A binding site made of exposed beta strands poses a mixed chemical problem. Backbone groups along a strand edge need hydrogen-bond partners, while the neighbouring face sets greasy side chains among polar and charged ones, and a binder must compensate for the water it displaces from each. The target here, a cyanophage baseplate Pam3 plug gp18 domain-containing protein from Acetobacter, presented such a site to a 79-residue minibinder.

The target sequence, possibly one domain of the protein, was: MQAIPLTPTPSQSLAVLLGGQNVGVVLRQRSNGLYADIALNGRTILVGVICQDRTLLVGRSYHGMKGDLVFVDQYGKTDSNPTYDGLGSRYVLYWIEPGETIP

The starting binder was: QLQHFNLPFGPEGDEEYAEILRKMLLAKMIVFDAQSKKKLTKKDIEEFRKLIEEISKNPKFKENVDKLLKMVKEIYNGQ

Here is the predicted structure of the unmutated complex.
């Protein structure tokens, strides 16, 4: 499990090598939540995924990525979901390997 | 290795703006892959150019475009 550094800004993107895969993410804050677009090896695989605490970003929506991304609220299970101002501190984005569990 | 850009904040619900952000991501991924292998293929350059043309339609992304162009130029000159 690997923490992915983020900045507390409403719009950002990153490309990072995860599990031998080139994974790209766009994060955009909207009025009703933080949304992610996800790319794998130069191809967009998912668009407009709402980011929720301890909920896999890809999950069963795409089967070709080996591993997944998940936000975890560092304050615990508080019924709160990620917002831009807590990125990189309260809300940490993790890469999880196949078979790893969400804390 | 991580390649991270802060992006200009755009209007909520503007699908054209959202599409530009996705194209920025794809262009960044081309650069990231090329840096890793220290090589730009003809296909990479062609794909990158198409993305940059579309992104450049919005002047708010000028700084990001300039940064990506500089990175591509450095990779190309170093091969």

All structures and effects on binding described here were computed, from a prediction of each interface, and none was measured.

In the starting model, the binder's short strand, Gln3 to Asn6, paired with the target backbone at Ser13 and Ala15. A loop then led to its first helix, which lay across the target's sheet. Each variant carried a binder mutation and was compared with the working design, the best sequence up to that point.

The mutation Gln1 to Phe replaced a terminal residue that only grazed target Ala15, Val16 and Leu17. Following this change, the complex was predicted to be about equally stable. The ring brushed the same residues just as lightly, suggesting that it buried little surface, and Gln1 stayed.

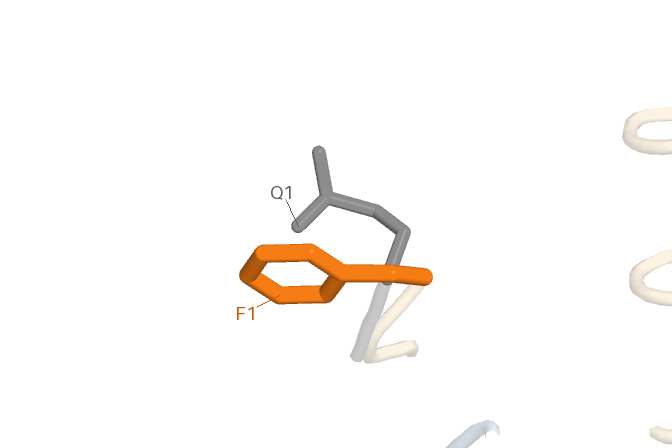
Gln1 to Phe, with no target residue near enough to draw; close-ups show the old side chain in gray, the new in orange and target residues in blue. Each close-up shows one of several predicted models, with close polar atoms joined by dashes; a bond that most other predictions lack is treated as absent in the text.

Glu12 to Trp altered a loop residue that rested against target Arg30 and Ser31 and hydrogen-bonded to the latter. The computed effect on binding was neutral. Tryptophan lay against target Gln29 and Arg30, while binder Gln1 gained a backbone bond to target Leu17 and binder Leu7 lost contact with target Ser13. Gains and losses may have cancelled, and Glu12 was kept.

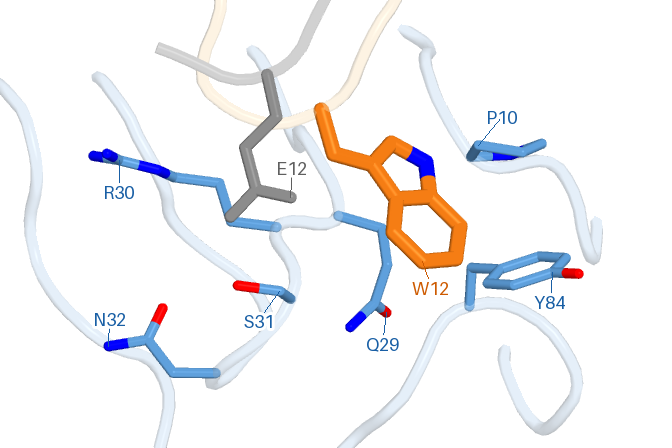
Glu12 to Trp, with target residues including Gln29, Arg30 and Ser31.

Arg22 to Lys changed a helix residue that formed a salt bridge with target Asp37, touched target Val47 and sat near the like-charged target Arg28. The predicted verdict was worsened binding, and the variant could not be placed reliably. Lysine keeps the charge, so arginine's longer reach and flat guanidinium group probably mattered.

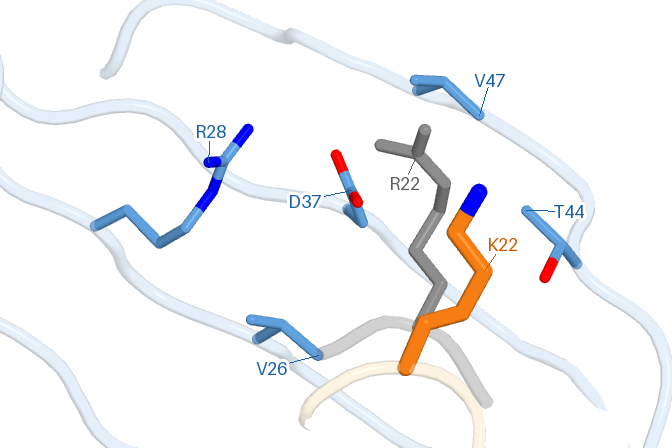
Arg22 to Lys, near target Arg28, Asp37 and Val47.

Phe32 to Asp replaced a helix ring lying on target Val16, Leu17 and Asn22. This mutation weakened the modelled interaction, and no dependable arrangement emerged. A small carboxylate is costly to strip of water and was presumably a poor partner for valine and leucine.

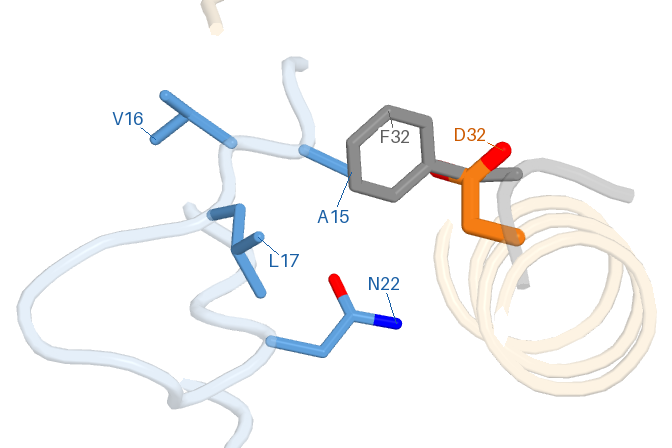
Phe32 to Asp, beside target Ala15, Val16, Leu17 and Asn22.

Leu26 to Met lengthened a helix side chain that sat against target Gly42. In predicted binding, the advantage went to the working design, and the variant's position was uncertain. Glycine has no side chain, so a partner meets its backbone directly, and leucine's shape may have suited that surface better.

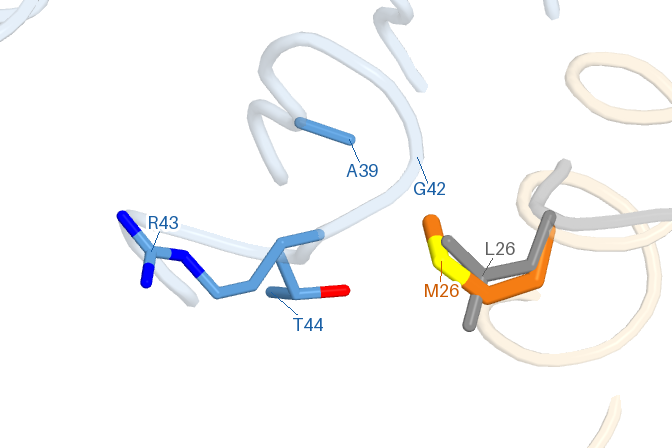
Leu26 to Met, with target Ala39, Gly42, Arg43 and Thr44.

Pro8 to Ser changed a loop residue in glancing contact with target Ser11. Upon this mutation, the complex was expected to form about as readily. Serine skimmed target Thr9 and Ser11. Binder Phe9 gained packing and a hydrogen bond at target Ser11, while binder Leu7 lost its hold on target Ser11 and Gln12. The loop apparently traded one grip for another, and Pro8 remained.

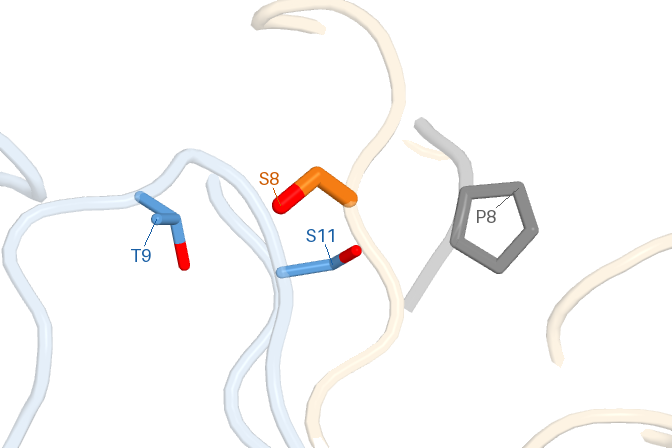
Pro8 to Ser, near target Thr9 and Ser11.

Met29 to Gln altered a helix residue spanning target Asn22, Val23, Gly24, Ala39, Asn41 and Gly42. Following the swap, the modelled complex was less stable, with no trustworthy geometry. The two side chains are similar in length, so the likely cost was burying a polar amide where a nonpolar thioether had fitted.

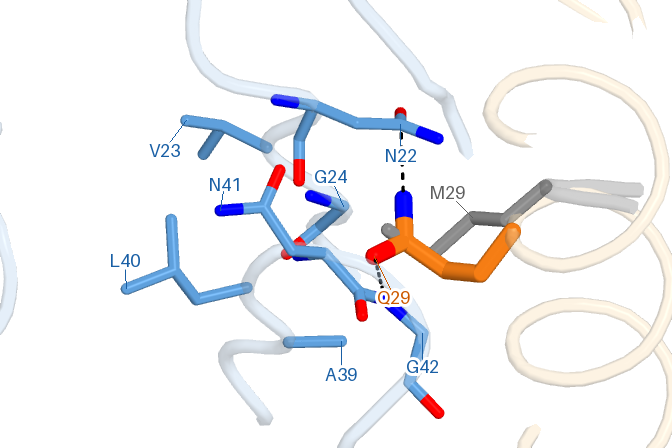
Met29 to Gln, with target Asn22 to Gly24 and Ala39 to Gly42.

Leu25 to Met changed the helix residue covering target Gly24, Val25 and Val26. The predicted effect on binding was positive. Methionine kept those contacts and also reached target Ala39 on the neighbouring strand, a plausible benefit of its longer, flexible chain in this setting. Met25 entered the working design.

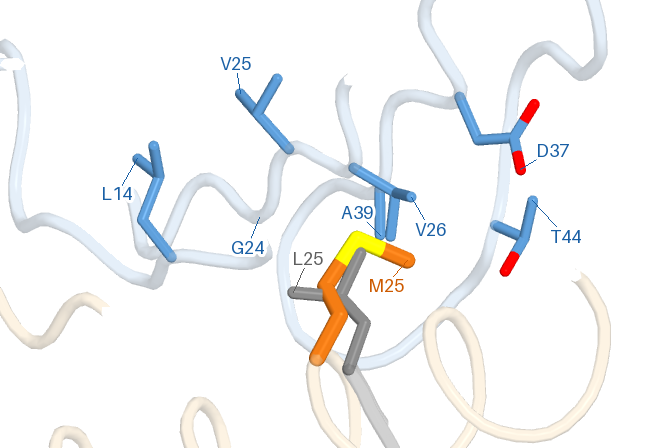
Leu25 to Met, with target residues including Gly24, Val25, Val26 and Ala39.

Leu21 to Tyr enlarged a helix residue touching target Val26 and Arg28. The computed verdict was steady binding. Tyrosine retained both partners and added target Ser11, so there seemed to be room for a ring but little reward for it. Leu21 was retained.

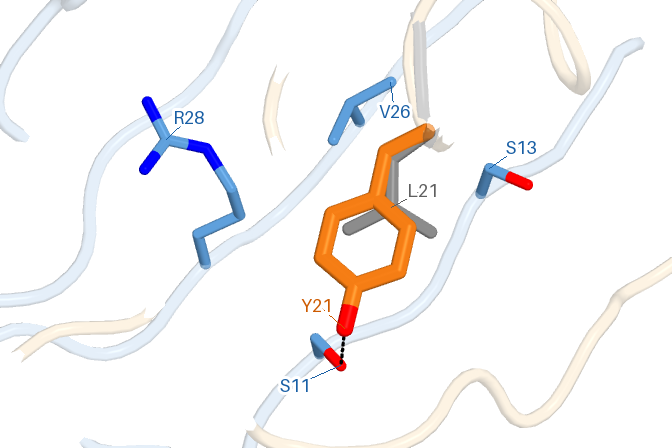
Leu21 to Tyr, with target Ser11, Ser13, Val26 and Arg28.

Phe32 to Tyr added a hydroxyl to a ring that now rested on target Ala15 and Val16. The addition was predicted to weaken the interaction. Tyrosine touched target Val16 and Leu17 but no longer Ala15. Together with the aspartate variant, this suggested that the patch preferred a wholly nonpolar side chain.

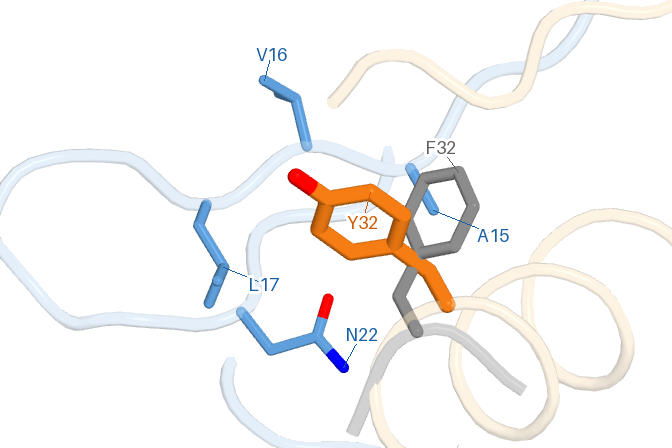
Phe32 to Tyr, beside target Ala15, Val16, Leu17 and Asn22.

Leu26 to Val shortened the side chain facing target Gly42. The working design held a large predicted advantage, and the variant found no convincing placement. Valine may have fallen short of the target, and its branching next to the backbone suits helices less well. With methionine also disfavored, hydrophobicity alone seemed insufficient here.

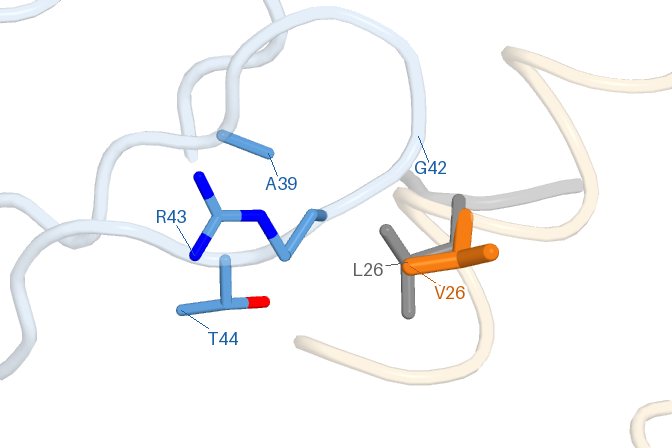
Leu26 to Val, with target Ala39, Gly42, Arg43 and Thr44.

Phe5 to Leu changed a strand residue whose backbone, in the current model, bonded to target Ala15. The complex was predicted to form as readily as before. Leucine's backbone paired with target Ser13 instead. Strand pairing uses main-chain atoms, which may explain the tolerance, and Phe5 stayed.

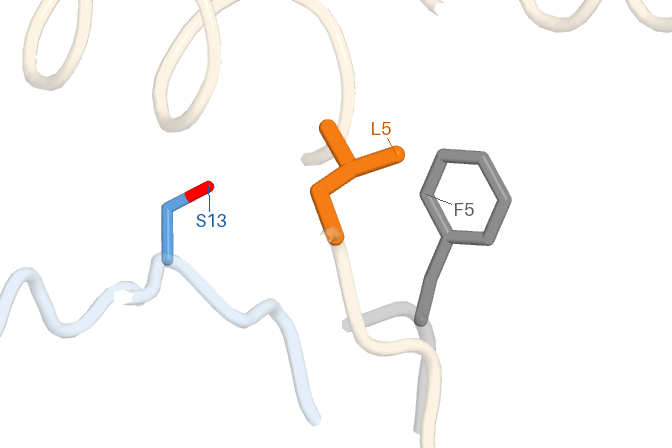
Phe5 to Leu near target Ser13, with the old binder laid onto the new pose.

Ala18 to Met extended a small helix residue tucked against target Arg28. Following this mutation, the complex was computed to be less stable, and its arrangement was unresolved. A space that suited a methyl group may have been too tight for methionine.

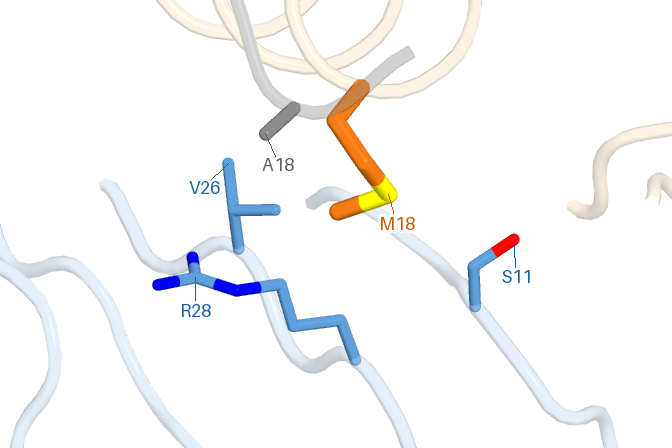
Ala18 to Met, near target Ser11, Val26 and Arg28.

Glu15 to Gln removed the charge from a helix residue that made a salt bridge with target Arg28. The modelled effect on binding was negative. Glutamine had no consistent contact with the target, and binder Phe32 lost touch with target Ala15. Since size hardly changed, the missing charge was the likeliest cause.

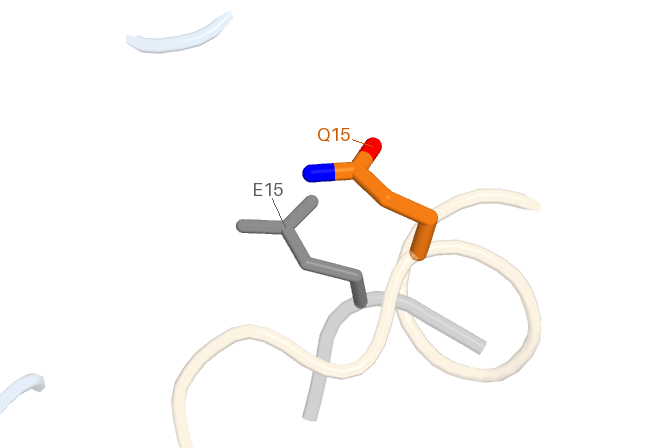
Glu15 to Gln, with the old binder laid onto the new pose and no target residue close enough to draw.

His4 to Tyr altered a strand residue that touched target Pro5 and Leu14 and hydrogen-bonded to the proline's backbone. Predicted binding held steady. Tyrosine lay against target Pro5 and Val16 without that bond, perhaps an even exchange, and His4 was kept.

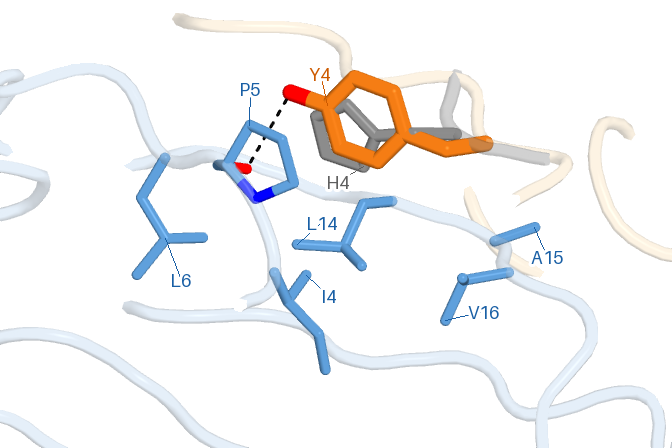
His4 to Tyr, with target residues including Pro5, Leu14 and Val16.

Lys28 to Glu reversed the charge of a helix residue that leaned on target Ser13 and hydrogen-bonded to its side chain and backbone. The reversal greatly strengthened the predicted interaction. Glutamate kept the packing and the side-chain bond, while binder Asn6 gained packing and a hydrogen bond at target Thr9. The binder's strand may have settled better, but these contacts did not explain so large a gain. Glu28 was carried forward.

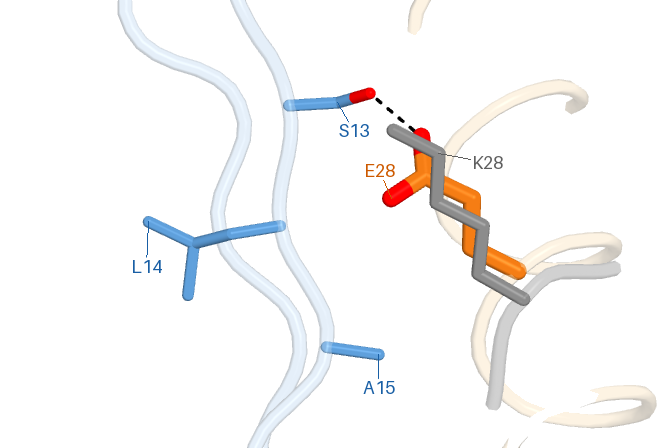
Lys28 to Glu, beside target Ser13, Leu14 and Ala15.

Asn6 to Met replaced the strand residue now hydrogen-bonded to target Thr7 and Thr9. The computed comparison favored the working design. Methionine still touched target Thr9 but bonded to neither threonine, suggesting that the amide's polar contacts were what counted.

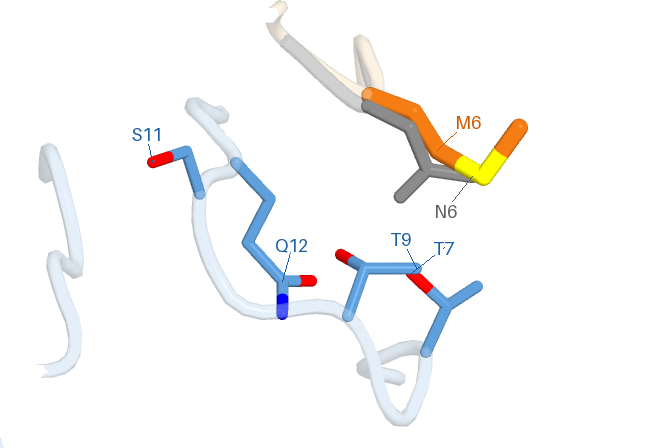
Asn6 to Met, with target Thr7, Thr9, Ser11 and Gln12.

Gln3 to Leu changed a strand residue paired through its backbone with target Ala15. Upon this mutation, the complex was expected to form more readily. The pairing persisted, and binder Glu28 gained a hydrogen bond to the backbone of target Leu14. Leucine made no new contact itself, so its benefit may have been indirect. Leu3 joined the working design.

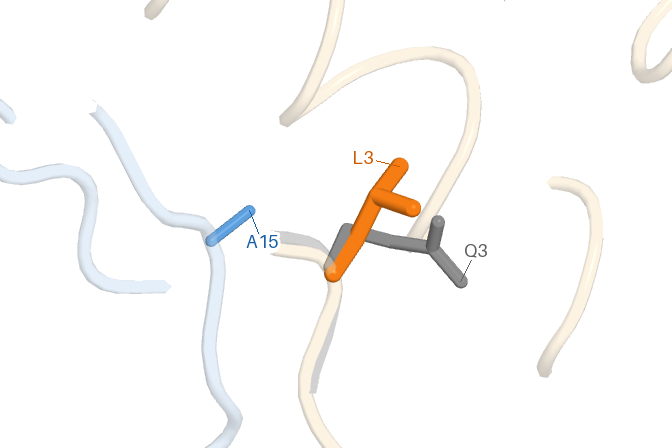
Gln3 to Leu, beside target Ala15.

Met25 to Leu restored the original residue where methionine now covered target Gly24 to Val26 and Asp37 to Ala39. Following the reversal, the modelled complex was about equally stable. Leucine touched only the first stretch. Binder Glu28 settled against target Leu14 and Ala15, moving its backbone-directed bond to the latter, and binder His4 lost contact with target Leu14. Methionine's earlier advantage thus appeared to depend on the surrounding sequence, but Met25 stayed.

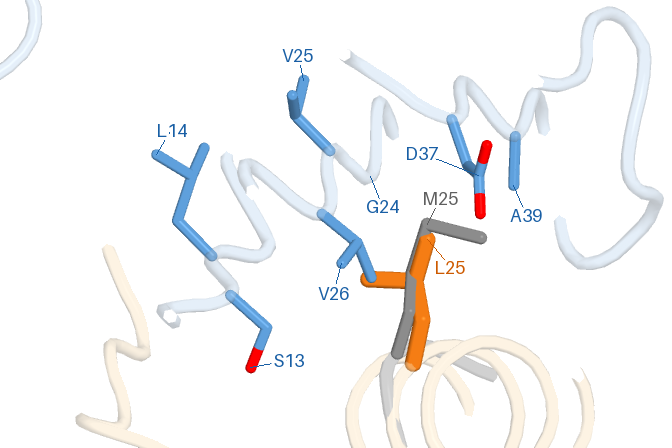
Met25 to Leu, with target residues including Gly24, Val26, Asp37 and Ala39.

The best design overall combined Gln3 to Leu, Leu25 to Met and Lys28 to Glu. Its interface was modelled with confidence, and its predicted binding was far better than that of the starting binder.

Its sequence was: QLLHFNLPFGPEGDEEYAEILRKMMLAEMIVFDAQSKKKLTKKDIEEFRKLIEEISKNPKFKENVDKLLKMVKEIYNGQ

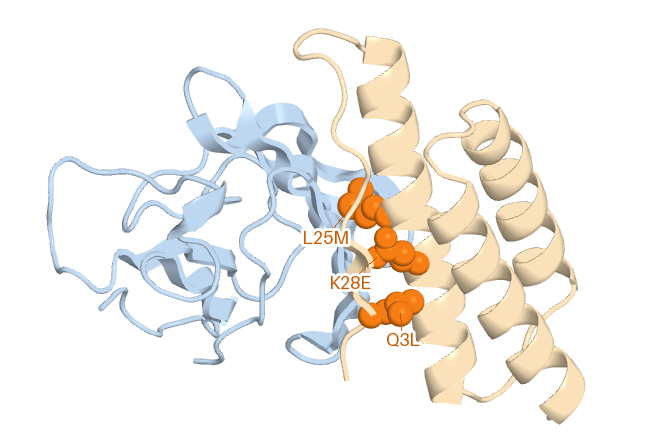
The final complex, with the target in pale blue, the binder in pale orange and side chains that differ from the start as orange spheres.

For this target, the predictions favored a binder that paired a strand and adjoining loop with the backbone of target Ser11, Ser13 and Ala15, then laid a helix across the sheet. On the binder's strand, they preferred leucine to glutamine at position 3, and a hydrogen-bonding asparagine at position 6, facing target Thr7 and Thr9. On its helix, they favored a closely fitted nonpolar face: small Ala18, methionine or (in the later sequence) leucine at 25, Leu26 against target Gly42, Met29 across the strands and Phe32 over target Val16.

Around that face, the predictions favored specific polar partners: binder Glu15 for target Arg28, although that bridge did not appear in the final model, binder Arg22 for target Asp37, and binder Glu28 for target Ser13 and Leu14. Binder positions 1, 4, 5, 8, 12 and 21 each tolerated the one substitution tried, without gain. The changes predicted to be worth avoiding were added polarity at 29 or 32, a longer or shorter side chain at 26, bulk at 18, loss of the amide at 6 or the charge at 15, and lysine at 22 or 28.